# Mutating a minibinder against the cyanobacterial global nitrogen regulator

The target was the global nitrogen regulator from Cyanobacteriota.

Target sequence: MSNRDAQQDFRLLLEELYRERTLRFFKAGQSIPLRNQEIWIVYRGLVQLATLQPSGDEALLGLAGSLMPLGRSLTLLEPYHAVALTNVDLLRLTTEEIHSSPRLARELTEQMARRLRQAEALLALAGKRLVIDRLQGFLYLLAHEFGHPTGEGIRIDVRLTHQQFANALGTTRVTVTRFLGELKYRGLIEIGADRRIYLKEPQRLAAASCF

Starting binder: MMTEEEKKLIDKMFEDAEKKNKVDLRELMWHKAKILAKRGKNLSKEEKERLHDELLDYIMAKYEEWLASKS

In silico complex, binder last:
Amino acid sequence: MSNRDAQQDFRLLLEELYRERTLRFFKAGQSIPLRNQEIWIVYRGLVQLATLQPSGDEALLGLAGSLMPLGRSLTLLEPYHAVALTNVDLLRLTTEEIHSSPRLARELTEQMARRLRQAEALLALAGKRLVIDRLQGFLYLLAHEFGHPTGEGIRIDVRLTHQQFANALGTTRVTVTRFLGELKYRGLIEIGADRRIYLKEPQRLAAASCF
Amino acid sequence: MMTEEEKKLIDKMFEDAEKKNKVDLRELMWHKAKILAKRGKNLSKEEKERLHDELLDYIMAKYEEWLASKS
Repeated sequence: MSNRDAQQDFRLLLEELYRERTLRFFKAGQSIPLRNQEIWIVYRGLVQLATLQPSGDEALLGLAGSLMPLGRSLTLLEPYHAVALTNVDLLRLTTEEIHSSPRLARELTEQMARRLRQAEALLALAGKRLVIDRLQGFLYLLAHEFGHPTGEGIRIDVRLTHQQFANALGTTRVTVTRFLGELKYRGLIEIGADRRIYLKEPQRLAAASCF
Repeated sequence: MMTEEEKKLIDKMFEDAEKKNKVDLRELMWHKAKILAKRGKNLSKEEKERLHDELLDYIMAKYEEWLASKS
């Protein structure tokens, strides 16, 4: 079953089970409170998951898009922050609700696998010695997870600031800016008029990735 | 599980942030994490979860009051 088909099936199940439940709206930039024994499902939008390093800098743990789950039961980390990167609509579920519905639990397994695959890719990237290699792999990951094919290449629909890239890659904003410029000069990426990154040669970036 | 000392600490943080007319929820969440790290070493998993949710609820209640006062 394709990822698109699995998402549509899960959306239909949520409509069947929770049609009358009010989605919680968070504006871009807002912190999303995470209670124990609760899971948020992203109905629309994109959520950044992060922790704080002793330096005070955020470290990226993942990006949760459409129908992906998030919650404290999915992590050992404290602090563990969820922040809306876009406007988001989230469905609140309890762990009890999930445990009492085999259909819901089965659909969540697929979405948790998405979260796991992303987390492992991020972990593998963290092991690369050179920042430029981590950046290339990260761009490939973003395109894989959130990319949209176009005539201009694969458009990455996630817009991160250079500081957010730096936090994800364990480097500085200045270094990210320089390496993005290098990748553009080499023809591997382009910055569109929409200010999104386009992968022009995804196979060449895949050589720097771990998947 | 949340102590009166922890409530006073959070109240103080809100008072200081209100004087600056800028309450930052991320900073408050970081402070919650520090409280949990310090006290949580002597707590069971269930006690840590209860403390976390009590601190969160207290912070969110005060934050929502602050937001309402700014509308």

Every structure and binding outcome here was computed, and none was measured.

## Helix 2 and the target's E78 loop

Round 1 tried A33E in the binder's helix 2, where alanine packed against target E78 and P79. The way I see it, this was a non-event for predicted binding, so the starting design remained the parent. E33 formed a salt bridge with target R72, while target E78 traded its contacts with binder K32 and L36 for a bridge to binder K48. The gains and losses probably cancelled.

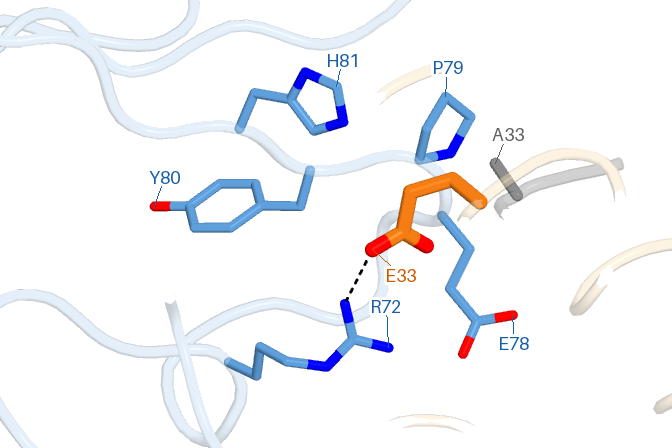
A33E near target R72, E78 and P79, with the old side chain gray, the new one orange and target residues blue. Here and below, any dashes link polar atoms that lie close in one sampled model; the text goes by what most predictions agree on, which may be fewer bonds.

Round 2, L36I, changed a binder leucine resting on target E78. The model showed no real change from the parent, which stayed. Isoleucine kept that contact, suggesting that either hydrophobic shape served.

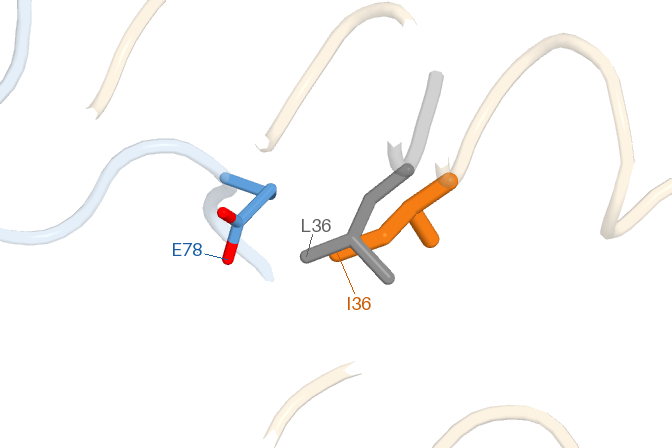
L36I beside target E78.

## Helix 3 at target N36

Round 3 was E49V in helix 3. The glutamate packed on target N36, made a backbone hydrogen bond with it, and hydrogen-bonded to target Q37. What this variant did to predicted binding was reduce it. Valine kept only the packing, so the lost hydrogen bonds were the likely cost.

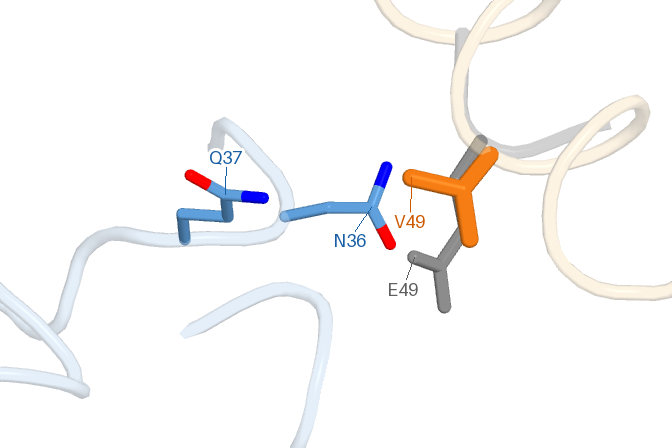
E49V with target N36 and Q37.

Round 4, D53L, replaced a binder aspartate that lay against target R35 and N36 and hydrogen-bonded to both the backbone and side chain of N36. I read the prediction as a large loss for binding. The variant could not be placed confidently on the target, plausibly because leucine, though similar in size, cannot accept hydrogen bonds.

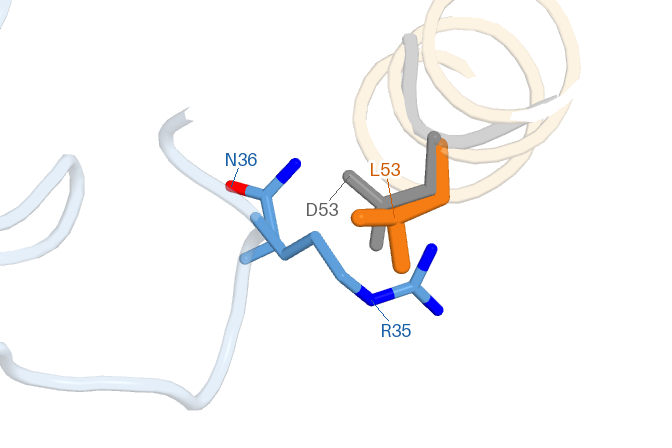
D53L laid onto the parent's pose, with target R35 and N36.

## Side chain and backbone in helix 2

Round 5 tried K32G. This binder lysine formed a salt bridge with target E78 but also sat near the like-charged target R72. The result was a predicted regression from the parent. Glycine made no lasting contact, and packing of binder M29 on target H81 and binder A33 on target E78 disappeared. Losing the bridge and loosening the helix probably outweighed any relief from repulsion.

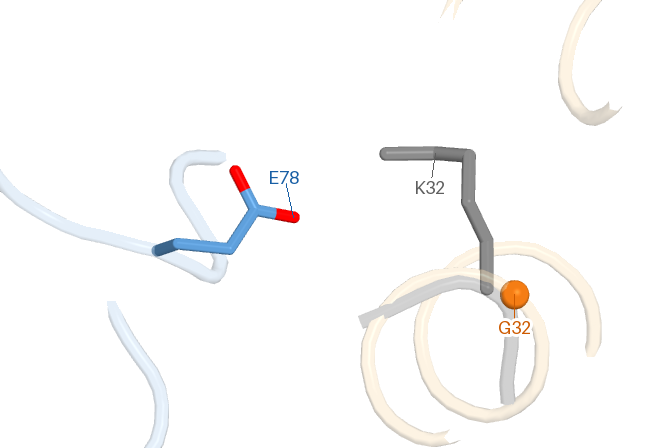
K32G next to target E78.

Round 6, L36P, returned to the binder leucine on target E78. The mutation lowered predicted binding. Unlike isoleucine, proline failed to hold the contact, and with no backbone NH it may also have distorted the helix.

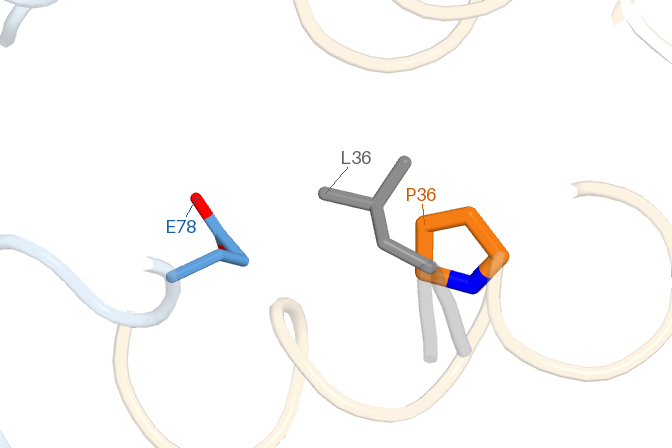
L36P opposite target E78.

## Helix 3 along target P33 to Q37

Round 7 put L56H into the binder, where leucine packed against target P33 and R35. As I see it, the model called this a loss for binding. Histidine kept P33 and hydrogen-bonded to the backbone of target L34, but left R35. Elsewhere, binder R26 reached target L52 and binder M29 lost target H81. A polar ring seemed to fit less well than leucine, despite the added bond.

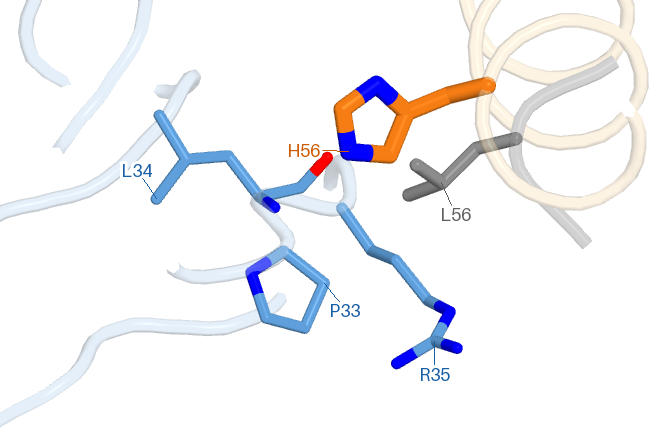
L56H against target P33, L34 and R35.

Round 8, D57H, changed the binder aspartate that formed a salt bridge with target R35. Predicted binding took a step back from the parent. No reliable pose emerged, so I can only infer that a mostly neutral histidine was a poor partner for the arginine.

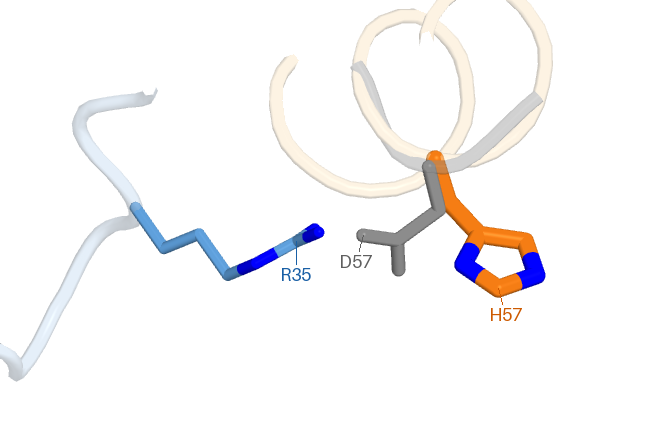
D57H with target R35.

Round 9 tried E49F at the binder glutamate contacting target N36 and Q37. What it did to modelled binding was weaken it. Phenylalanine kept the packing and backbone hydrogen bond at N36 but, like valine, lost Q37. That shared loss pointed to the value of a polar side chain here. Nothing had yet replaced the starting design.

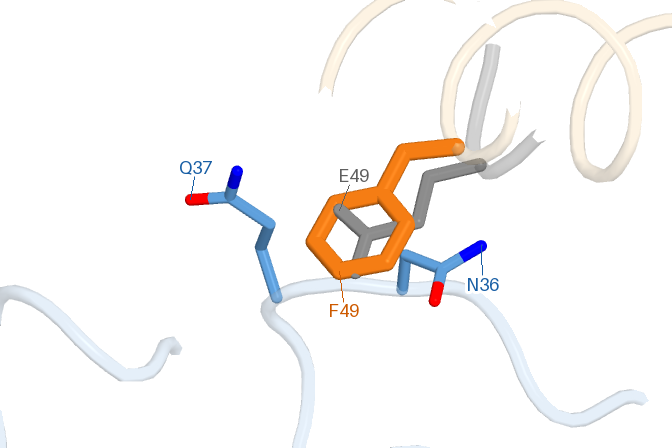
E49F near target N36 and Q37.

## Both helices around target S31 to N36

Round 10 was L25M in helix 2, where leucine packed on target S31. To my eye this was a large gain in predicted binding, and it became the parent. Methionine still touched S31, and new packing appeared elsewhere: binder R26 on target L52, binder L56 on target L34, and binder L67 on target Q30. The flexible, unbranched side chain may have let both helices settle more snugly.

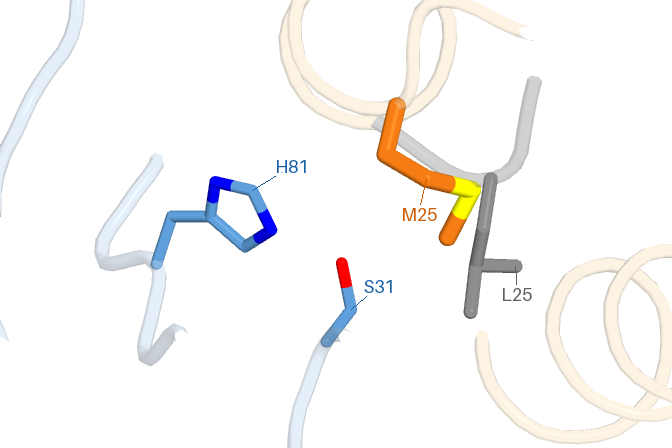
L25M with target S31 and H81.

Round 11, L56Y, replaced the binder leucine now covering target P33, L34 and R35. The prediction was a steep regression from the new parent. Tyrosine kept P33 and L34 and hydrogen-bonded to the backbone of target I32, but lost R35, while binder L67 left target Q30. Both rings tried here thus exchanged R35 packing for a hydrogen bond, and the bulkier one may have crowded the interface more.

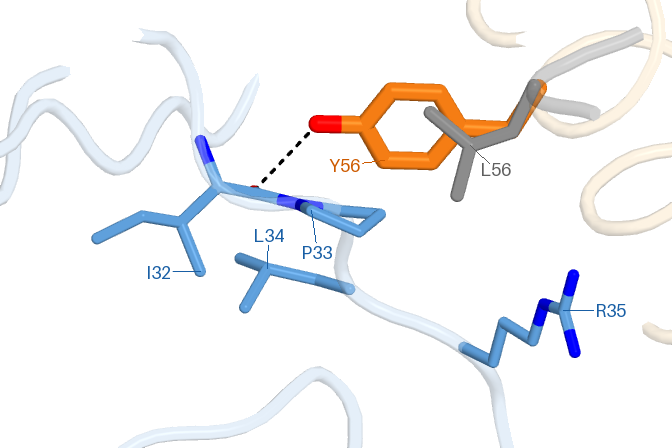
L56Y along target I32, P33, L34 and R35.

Round 12 tried M29I, at a binder methionine leaning on target H81. It did essentially nothing to predicted binding and was not kept. Isoleucine retained H81 and added target L52, so the spot apparently tolerated either hydrophobe without rewarding the extra contact.

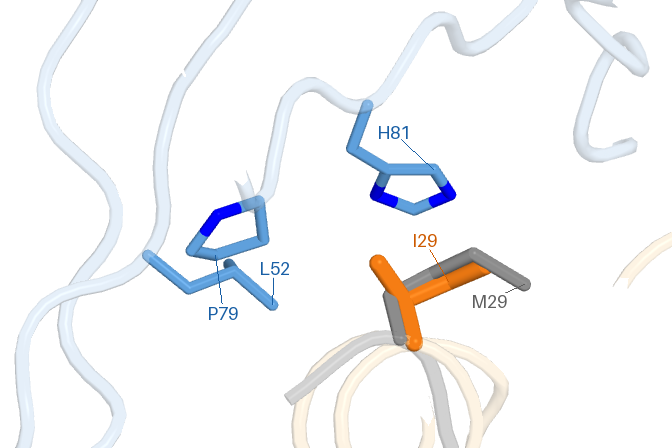
M29I among target L52, P79 and H81.

Round 13, M25S, changed the parent's methionine on target S31. I would call it a loss for computed binding. Serine only grazed S31 and was probably too short and polar to fill the space that leucine and methionine had occupied.

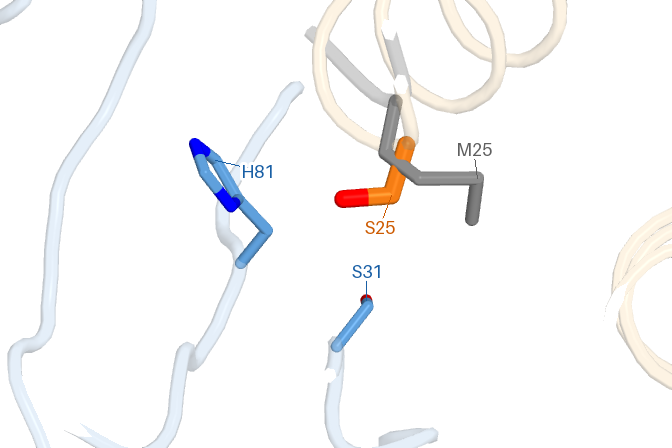
M25S near target S31 and H81.

Round 14 was D53K. In this parent, the aspartate had a salt bridge with target R35 on top of its packing and its hydrogen bonds to target N36. Predicted binding fell far below the parent's. Lysine found no stable partner, binder E49 lost its hydrogen bonds to target N36 and Q37, and binder H52 lost its bond to target N36. Repulsion from R35 may have contributed, but neutral leucine had also fared badly, so the aspartate itself seemed to anchor this network.

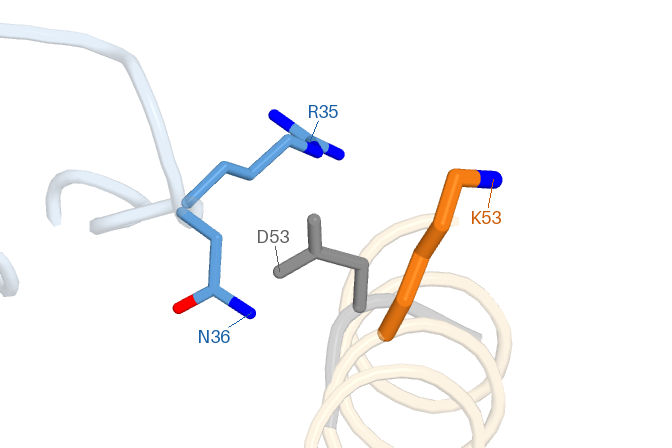
D53K facing target R35 and N36.

## The loop before helix 2 and the far end of helix 3

Round 15, V23L, altered a binder loop valine with no persistent target contact. What it did to predicted binding was improve it, and the design carrying both L25M and V23L became the parent. Leucine made no persistent contact either, so the contacts did not explain the gain. Better packing within the binder is only a guess.

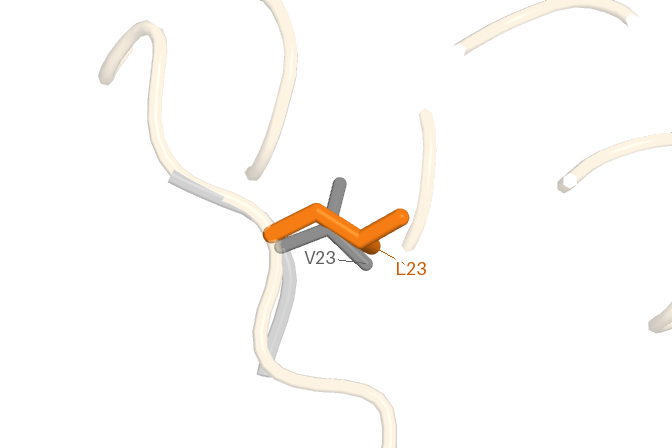
V23L, with no target residue close enough to be drawn.

Round 16 tried E64L, at a helix 3 glutamate that formed a salt bridge with target R24. My reading was a predicted loss for binding. Leucine did not engage the target, and the missing charge pair was the simplest explanation.

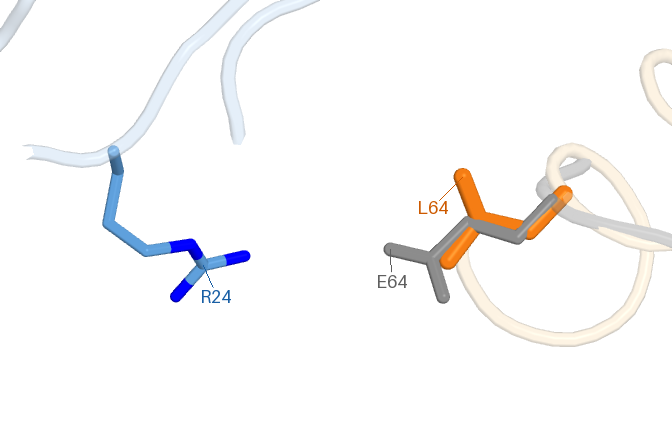
E64L across from target R24.

Round 17, Y63L, replaced a binder tyrosine that packed on target S31 and hydrogen-bonded to its backbone. The model showed a major regression from the parent. Leucine lost hold of the target, binder E64 lost its bridge to target R24, and binder L67 left target Q30. The tyrosine probably pinned down this end of the helix.

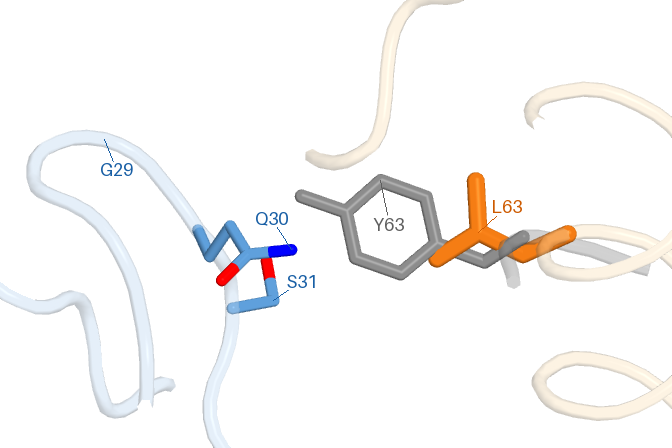
Y63L near target G29, Q30 and S31.

Round 18 tried Y63H at the same tyrosine on target S31. This variant reduced predicted binding, so the parent stayed. Histidine also missed the target and binder L67 again left target Q30, but the bridge from binder E64 survived, perhaps explaining the smaller drop. Neither replacement seemed to have tyrosine's reach.

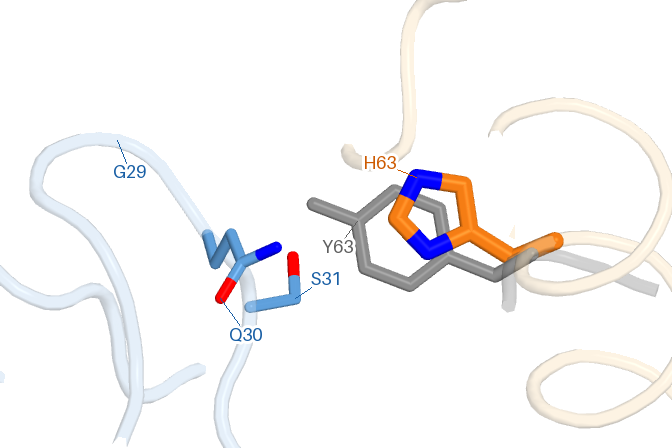
Y63H near target G29, Q30 and S31.

## The interface as a whole

The best design carried V23L and L25M. It was predicted to bind far better than the start, with a confidently modelled interface.

Final binder: MMTEEEKKLIDKMFEDAEKKNKLDMRELMWHKAKILAKRGKNLSKEEKERLHDELLDYIMAKYEEWLASKS

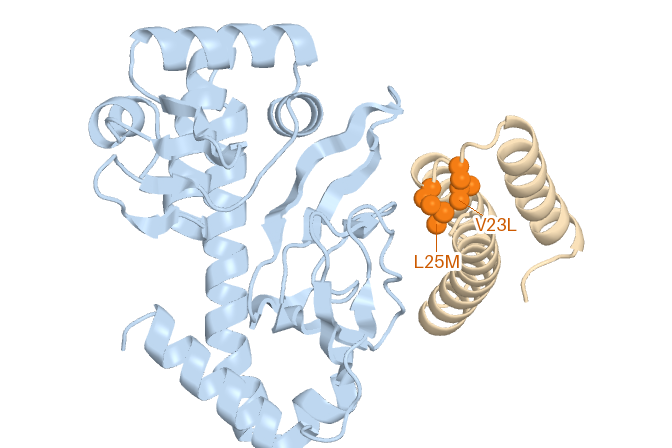
The final complex, with the target pale blue, the binder pale orange and the side chains that differ from the start as orange spheres.

The predictions favored a binder whose helix 3 matched the target's loop from Q30 to Q37. The most sensitive binder positions were D53, an acid bonding to target R35 and N36; L56, an aliphatic side chain across target P33 to R35; and Y63, a long aromatic hydrogen-bond donor at target S31. Binder E49, D57 and E64 were best left acidic, facing target Q37, R35 and R24 respectively.

On the binder's helix 2 side, the predictions preferred methionine at 25, lysine at 32 for target E78, and leucine in the loop at 23. Positions 29 and 36 accepted isoleucine, and 33 accepted glutamate, without benefit. The changes to avoid were removing helix 3's interface acids, putting rings at 56, shortening 25 or 63, and placing glycine at 32 or proline at 36.